The target is the putative adenosine monophosphate-protein transferase Fic from Virgibacillus, possibly one domain of it.

Target sequence: MKGETRFCQAQYIESNLNDLFRKLNREPVWETRDQAKKQLAFYKSELNMIHPFRGGTGRVSRLIIREAARNHRYNWDFGRIDSALYTKTMIRSVIDVSSLQSLFHQTLTTCH

Starting nanobody, numbered sequentially like the target: EVQLVESGGGLVQAGGSLRLSCVASGITSDNYTMAWYRQPPGNERDWVATIRFLGTVYADSVKGRFTVSRDNAKNTLYLQMNSLEPEDTATYYCWDQINNIWGQGTLVTVSS

The predicted pose of the binder on its target:
Amino acid sequence: MKGETRFCQAQYIESNLNDLFRKLNREPVWETRDQAKKQLAFYKSELNMIHPFRGGTGRVSRLIIREAARNHRYNWDFGRIDSALYTKTMIRSVIDVSSLQSLFHQTLTTCH
Amino acid sequence: EVQLVESGGGLVQAGGSLRLSCVASGITSDNYTMAWYRQPPGNERDWVATIRFLGTVYADSVKGRFTVSRDNAKNTLYLQMNSLEPEDTATYYCWDQINNIWGQGTLVTVSS
Repeated sequence: MKGETRFCQAQYIESNLNDLFRKLNREPVWETRDQAKKQLAFYKSELNMIHPFRGGTGRVSRLIIREAARNHRYNWDFGRIDSALYTKTMIRSVIDVSSLQSLFHQTLTTCH
Repeated sequence: EVQLVESGGGLVQAGGSLRLSCVASGITSDNYTMAWYRQPPGNERDWVATIRFLGTVYADSVKGRFTVSRDNAKNTLYLQMNSLEPEDTATYYCWDQINNIWGQGTLVTVSS
């Protein structure tokens, strides 16, 4: 039982990651800050579903999101986020991404 | 602008089935996160299900009985409701979480 569960989760994680990265690589230019925060909230919430909060996978998802933001000329200032607020926001994002959109609204800045 | 119109509500006997539709008009994206909520008479809106790019999550009260699906070609979100109970009586709403747009709702009445 345990071995089968871990194997199936690992198999689904890779397939889901590939699907999500294919979608990200096909993204058009996010022409407005409003589009950027909406799309970043979408990708961050989906990455969170693939990489639940255990082990070190949270750091990897944040690096991916920072790079995606940078590719669209935004800096994501994760260091400003209160840890408890971040945790509540990510738990909520499973069913409702609006608080995660607000978090990006508060923490995205334009590149200089 | 995206507009959402729910349909398929009606009167059904306990144990019966019903399929609700939510047709989106305007510009849509296959990365939209959408949800079903319901409002029982005289009560607050309750979360039913959220459909995401990589999966669907359900409220405990509807797991195994309700199924969400999406037809991107028709810009339509479905809620298949099986084994209906009188407690499922409510106005059902779909919600585009990314754009924060609600439909007008469709009434489902389940008689004993």

All structures and binding effects described here are predicted by computation, and none has been measured.

## Step 1

What do S29D and Y32F, both in CDR1, do to the starting nanobody?

Prediction: Affinity increases, and this design becomes the baseline. Neither original residue has a steady contact, while D29 now grazes target Q39 and F32 grazes target F42. Elsewhere, binder N31 gains hydrogen bonds to target K23 and E27, and binder W95 packs against target S98. The benefit may be indirect, through a better-seated CDR1, and cannot be assigned to either mutation alone.

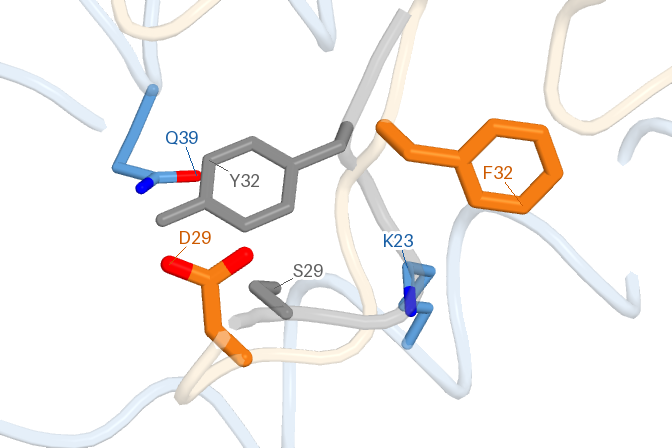
S29D and Y32F near target K23 and Q39, with old side chains gray, new ones orange and target residues blue. Throughout, dashed lines are the polar contacts of just the one model drawn; the text follows the consensus of the predictions, so the two can differ.

## Step 2

How does Q97H in CDR3 compare with the baseline?

Prediction: The variant binds more weakly and is set aside. The glutamine hydrogen-bonds to the backbone of target I95 and V97, and its own backbone bonds to target Q101. Histidine still packs against target D96 and V97 but keeps only the bond to V97. A flexible amide probably reaches these backbone groups better than a rigid ring does.

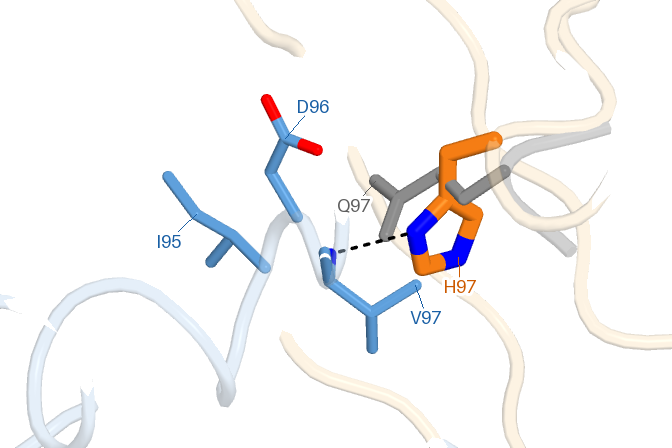
Q97H beside target I95, D96 and V97.

## Step 3

What follows from combining T33G in CDR1, L54T in CDR2 and I98F in CDR3?

Prediction: Affinity decreases sharply, so the baseline stays. G33 gives up the threonine's packing on target V97. T54 trades packing on target E46 for an extra hydrogen bond to it, and F98 lies against target K38 and Q39, losing the isoleucine's contacts with F42 and Q101. Lost nonpolar contact is a plausible cause, though the mutations cannot be separated.

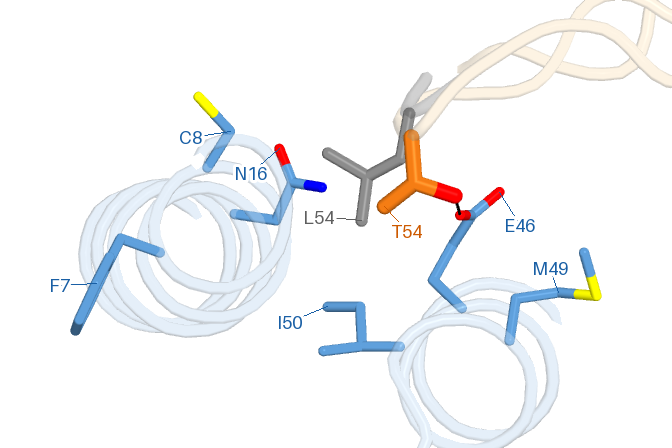
L54T among target F7, C8, N16, E46, M49 and I50.

## Step 4

What happens with L54I alone in CDR2?

Prediction: Affinity is essentially unchanged, and L54 stays. Isoleucine no longer packs on target E46, but it keeps the backbone hydrogen bond to that residue and still rests on target N16 and I50. The site appears to accept either shape of a medium-sized aliphatic side chain.

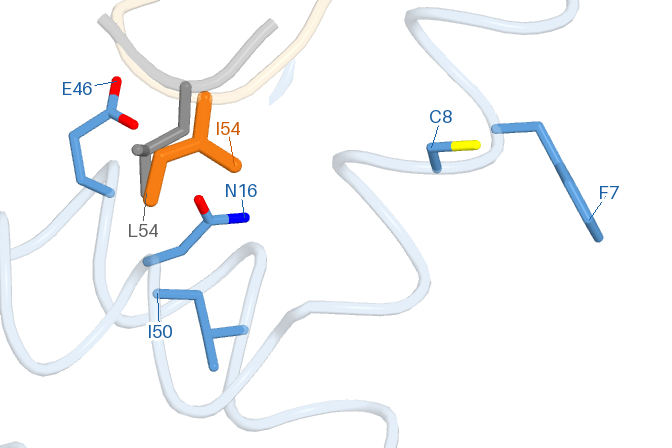
L54I with target F7, C8, N16, E46 and I50.

## Step 5

How does the nanobody respond to R52H, L54F and G55D in CDR2?

Prediction: It binds far more weakly, with no reliable docked arrangement, and the mutations are dropped. In the baseline, R52 forms a salt bridge with target E46, hydrogen-bonds to S45 and to the backbone of S45, S93 and V94, and packs on M49. Histidine is shorter and mostly uncharged, so it probably cannot sustain this network. The bulkier F54 or the newly charged D55 could also contribute.

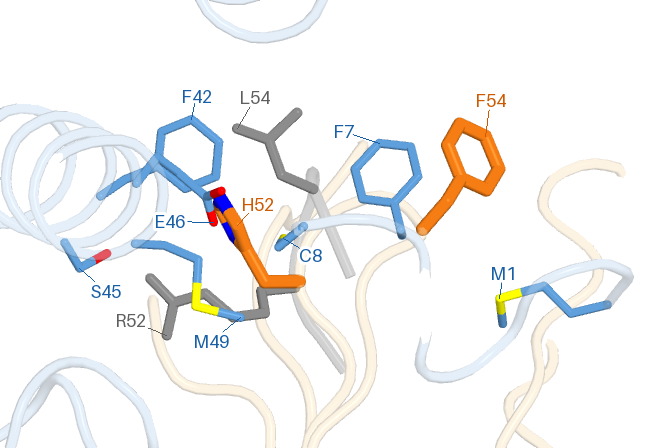
R52H and L54F laid onto the baseline's pose, near target F7, C8, F42, S45, E46 and M49.

## Step 6

What is the effect of R52V and T56E in CDR2, together with I98L in CDR3?

Prediction: Affinity falls steeply, and the baseline is kept. The variant's placement is too uncertain to read contacts from. Valine has neither the reach nor the polar groups of R52, making it a likely cause. T56 only brushes target E4, but a glutamate there might repel it.

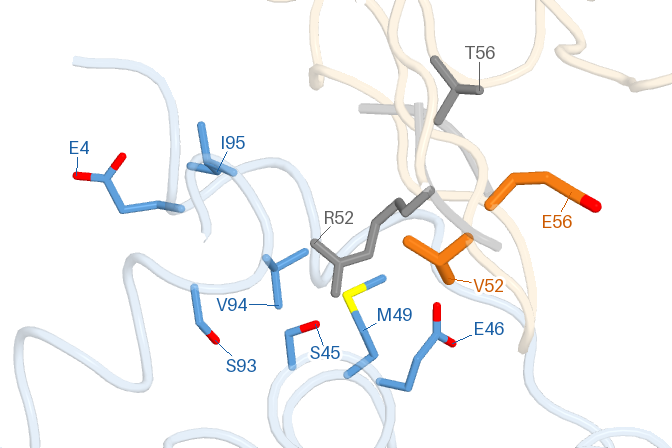
R52V and T56E near target E4, S45, E46, M49, S93 and V94.

## Step 7

How do N31D in CDR1 and I98S in CDR3 fare together?

Prediction: The design binds much more weakly and is not kept. D31 forms a salt bridge with target K23 but loses the asparagine's hydrogen bonds to target E27 and Q39. Unlike an amide, a carboxylate cannot donate a hydrogen bond to E27. S98 merely skims target K38, where isoleucine packs on K38 and F42. Either loss could outweigh the new charge pair.

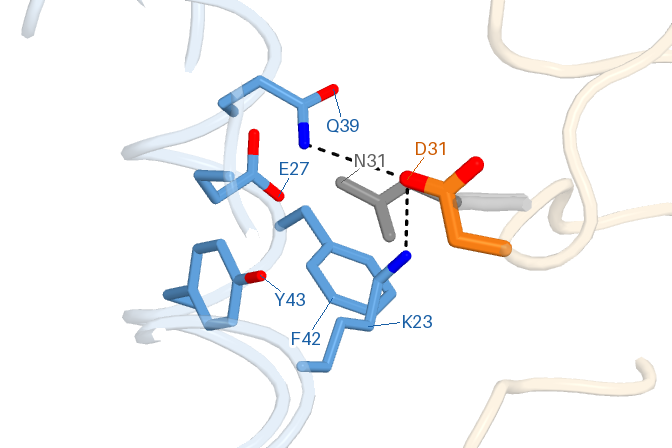
N31D facing target K23, E27, Q39, F42 and Y43.

## Step 8

What does F53W do in CDR2?

Prediction: Affinity holds about level, and F53 remains. Tryptophan covers target L20, K23 and F42 as phenylalanine does, but loses the packing and backbone hydrogen bond with target E46. This helical surface seems to have room for a larger ring without rewarding it.

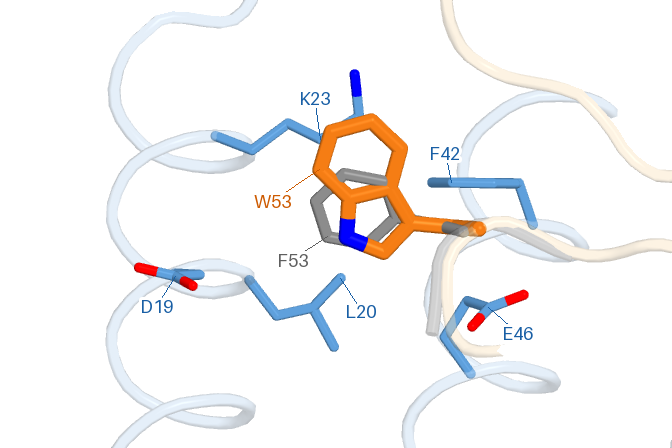
F53W against target D19, L20, K23, F42 and E46.

## Step 9

What comes of V57I and Y58W in CDR2?

Prediction: The variant binds about as tightly as the baseline, which stays in place. I57 keeps the valine's packing on target V94 and also reaches M49, while neither aromatic residue at binder position 58 makes a steady contact. The added packing brings no evident gain.

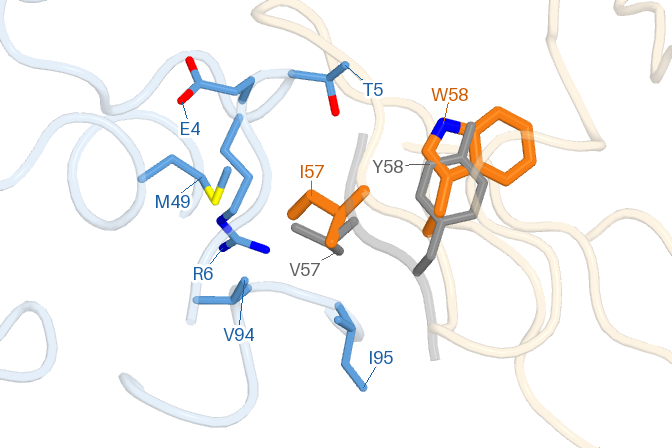
V57I and Y58W near target E4, T5, R6, M49, V94 and I95.

## Step 10

Where do L54G in CDR2 and I98V in CDR3 leave the design?

Prediction: Affinity decreases greatly, no dependable pose emerges, and both mutations are discarded. Glycine removes the side chain that rests on target N16, E46 and I50, and may loosen CDR2. Valine shortens the one lying on target K38 and F42. Trimming both nonpolar contacts at once may be more than the interface can absorb.

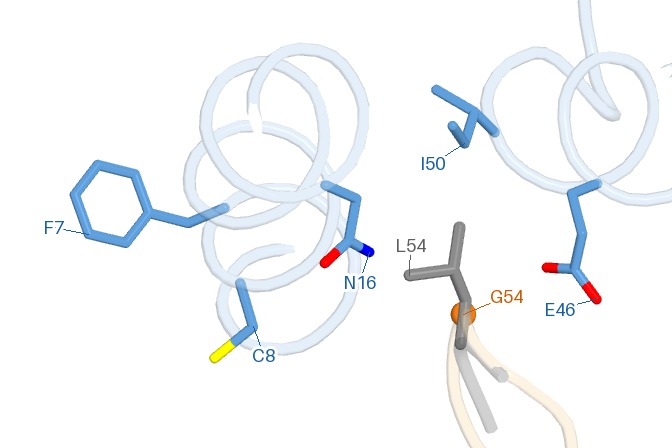
L54G with target F7, C8, N16, E46 and I50.

## Step 11

What results from F53L and L54P, neighbors in CDR2?

Prediction: Binding is far weaker, so the baseline is unchanged. L53 keeps its contacts with target F42 and E46 but no longer reaches L20 or K23. P54 leaves target N16 and I50 for C8 and M49, and loses the backbone hydrogen bond to E46. Proline has no backbone NH to donate and restricts the loop's shape, which may explain part of the drop.

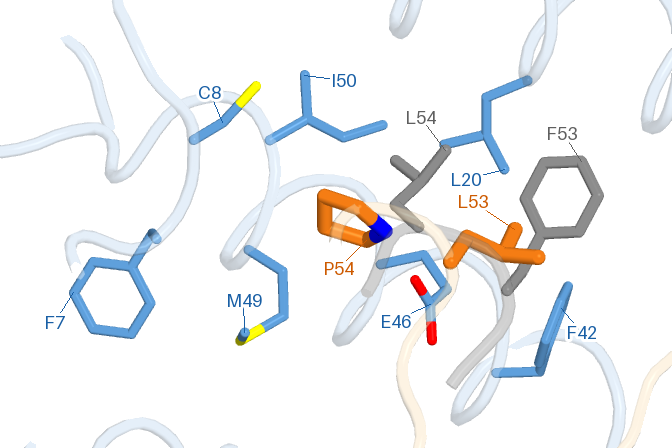
F53L and L54P among target F7, C8, L20, F42, E46, M49 and I50.

## Step 12

How does F53M in CDR2 perform alongside I98L and N99D in CDR3?

Prediction: The nanobody binds more tightly, and all three mutations enter the baseline. D99 turns a hydrogen bond with target K38 into a salt bridge. L98 reproduces the isoleucine's contacts with target K38, F42 and Q101, suggesting that it is not the main problem in step 6. M53 packs on target D19, L20 and F42, giving up packing on K23 and E46 while retaining the backbone bond to E46. The charge pair is a plausible source of the gain, but it is not tested alone.

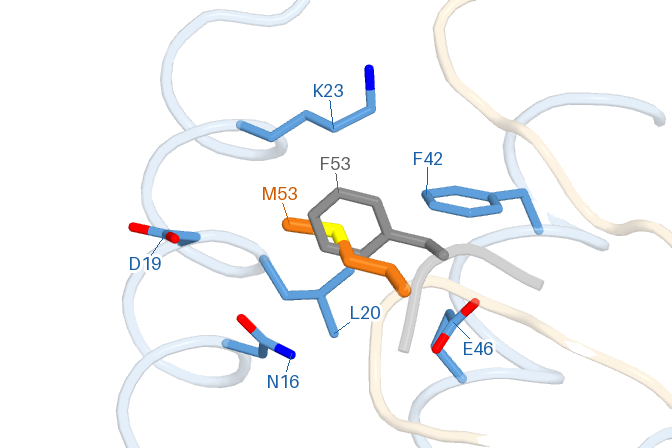
F53M beside target N16, D19, L20, K23, F42 and E46.

## Step 13

What changes with T33V in CDR1?

Prediction: Affinity increases, and V33 is carried forward. In the preceding baseline, threonine only grazes target F42, E46 and V97, whereas valine packs against V97. Replacing a hydroxyl with a methyl probably suits this nonpolar neighbor. Binder D29 and N31 also pick up hydrogen bonds to target Q39 and E27, respectively. The gain comes even though binder R52 loses its salt bridge with target E46.

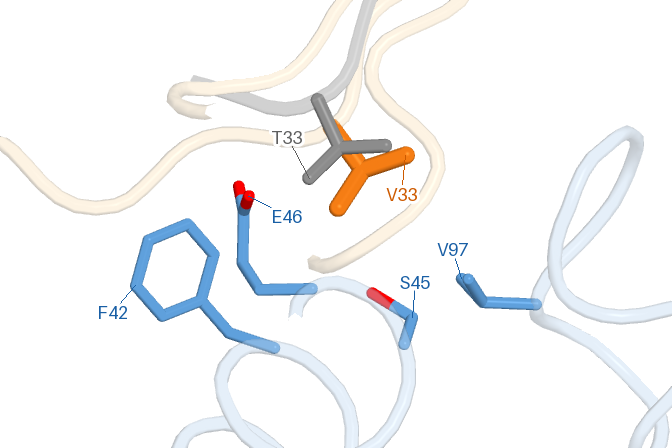
T33V near target F42, S45, E46 and V97.

## Step 14

What do D29L and D30N in CDR1 do when joined by L98F in CDR3?

Prediction: Affinity drops markedly, and the baseline stands. D29's hydrogen bond to target Q39 and D30's salt bridge with target K23 both disappear, and neither replacement finds a steady partner. F98 keeps the packing on target K38 and F42 and adds contacts with Q39 and Q101. The lost polar contacts are the more visible explanation, although F98 also appears in the weakened design of step 3.

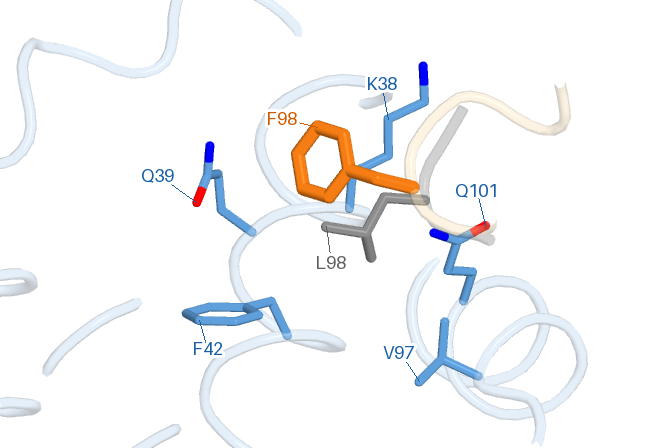
L98F with target K38, Q39, F42, V97 and Q101.

## Step 15

How does the pair T50Y and R52K in CDR2 compare?

Prediction: The variant binds much more weakly and is left behind. Y50 preserves the threonine's packing and hydrogen bond with target I95. K52 still reaches target E46, M49 and the V94 backbone, but loses the bonds to S45 and S93. Binder L98 also comes away from target K38 and F42. Positive charge may not substitute for arginine's broad hydrogen-bonding group, or the bulky tyrosine may shift the nanobody.

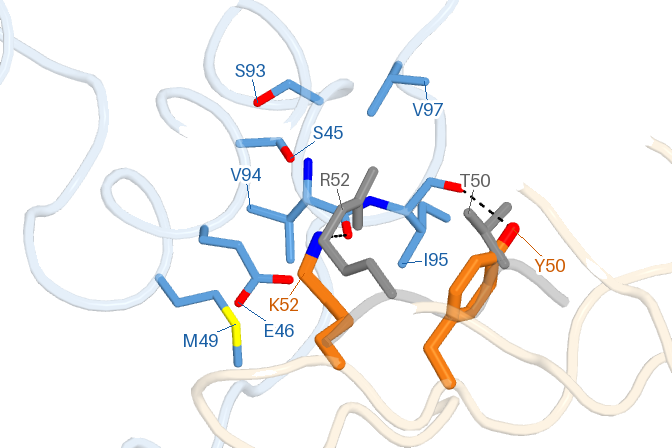
T50Y and R52K near target S45, E46, M49, S93, V94, I95 and V97.

## Step 16

What is the effect of N31M alone in CDR1?

Prediction: Affinity decreases substantially, so N31 stays. Asparagine hydrogen-bonds to target K23, E27 and Q39 and packs on F42, while methionine makes no steady contact. Binder D29 loses its bond to target Q39 too. As in step 7, the likely explanation is that this polar cluster favors an amide able to both donate and accept hydrogen bonds.

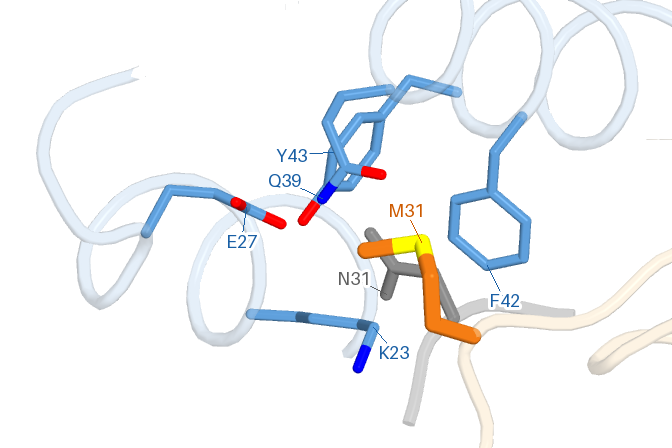
N31M facing target K23, E27, Q39, F42 and Y43.

## Step 17

What happens when CDR2 takes R52Y, L54T and V57L together?

Prediction: Binding weakens greatly, and the baseline is retained. Y52 packs on target S45, E46 and M49 and bonds to the V94 backbone, but lacks the arginine's hydrogen bonds to S45 and S93. Binder T50 also loses its hold on target I95. T54 exchanges packing on target E46 for more hydrogen bonding, and L57 extends to target T5. These additions apparently fail to offset the losses.

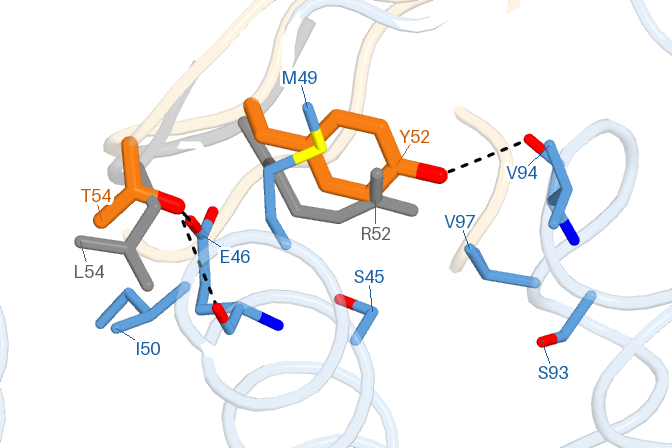
R52Y and L54T among target S45, E46, M49, I50, S93, V94 and V97.

## The resulting design

The best design is the baseline from step 13, carrying S29D, Y32F, T33V, F53M, I98L and N99D. It has a confidently modelled interface and is predicted to bind far more tightly than the starting nanobody.

Final sequence: EVQLVESGGGLVQAGGSLRLSCVASGITDDNFVMAWYRQPPGNERDWVATIRMLGTVYADSVKGRFTVSRDNAKNTLYLQMNSLEPEDTATYYCWDQLDNIWGQGTLVTVSS

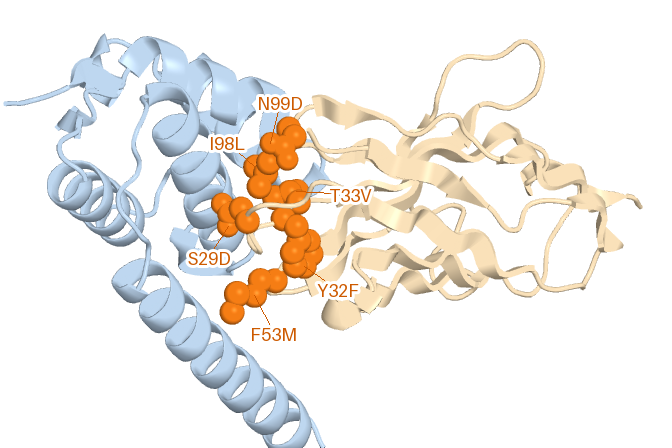
The final complex, with the target pale blue, the nanobody pale orange and side chains that differ from the start as orange spheres.

## What the target favors

The predictions favor amides at binder positions 31 and 97. N31 links target K23, E27 and Q39, while Q97 bonds to the backbone of target I95 and V97. They also favor arginine at binder position 52, spanning target S45, E46, S93 and V94. Every design replacing it is predicted to bind far more weakly, though each carries other mutations. Acidic residues at binder positions 29, 30 and 99 appear to suit target Q39, K23 and K38, respectively.

The nonpolar contacts favor valine at binder position 33 against target V97, leucine or isoleucine at 54 against N16 and I50, and either of those at 98 against K38 and F42. Binder position 53 accepts methionine or an aromatic ring over target L20, while binder W47 and T50 cover target I95.

Avoid methionine at binder position 31 and histidine at 97, each of which lowers predicted affinity on its own. With less certainty, since these changes come only in combinations, avoid removing R52 or the CDR1 aspartates, putting glycine, proline or threonine at 54, and shrinking position 98 or making it aromatic.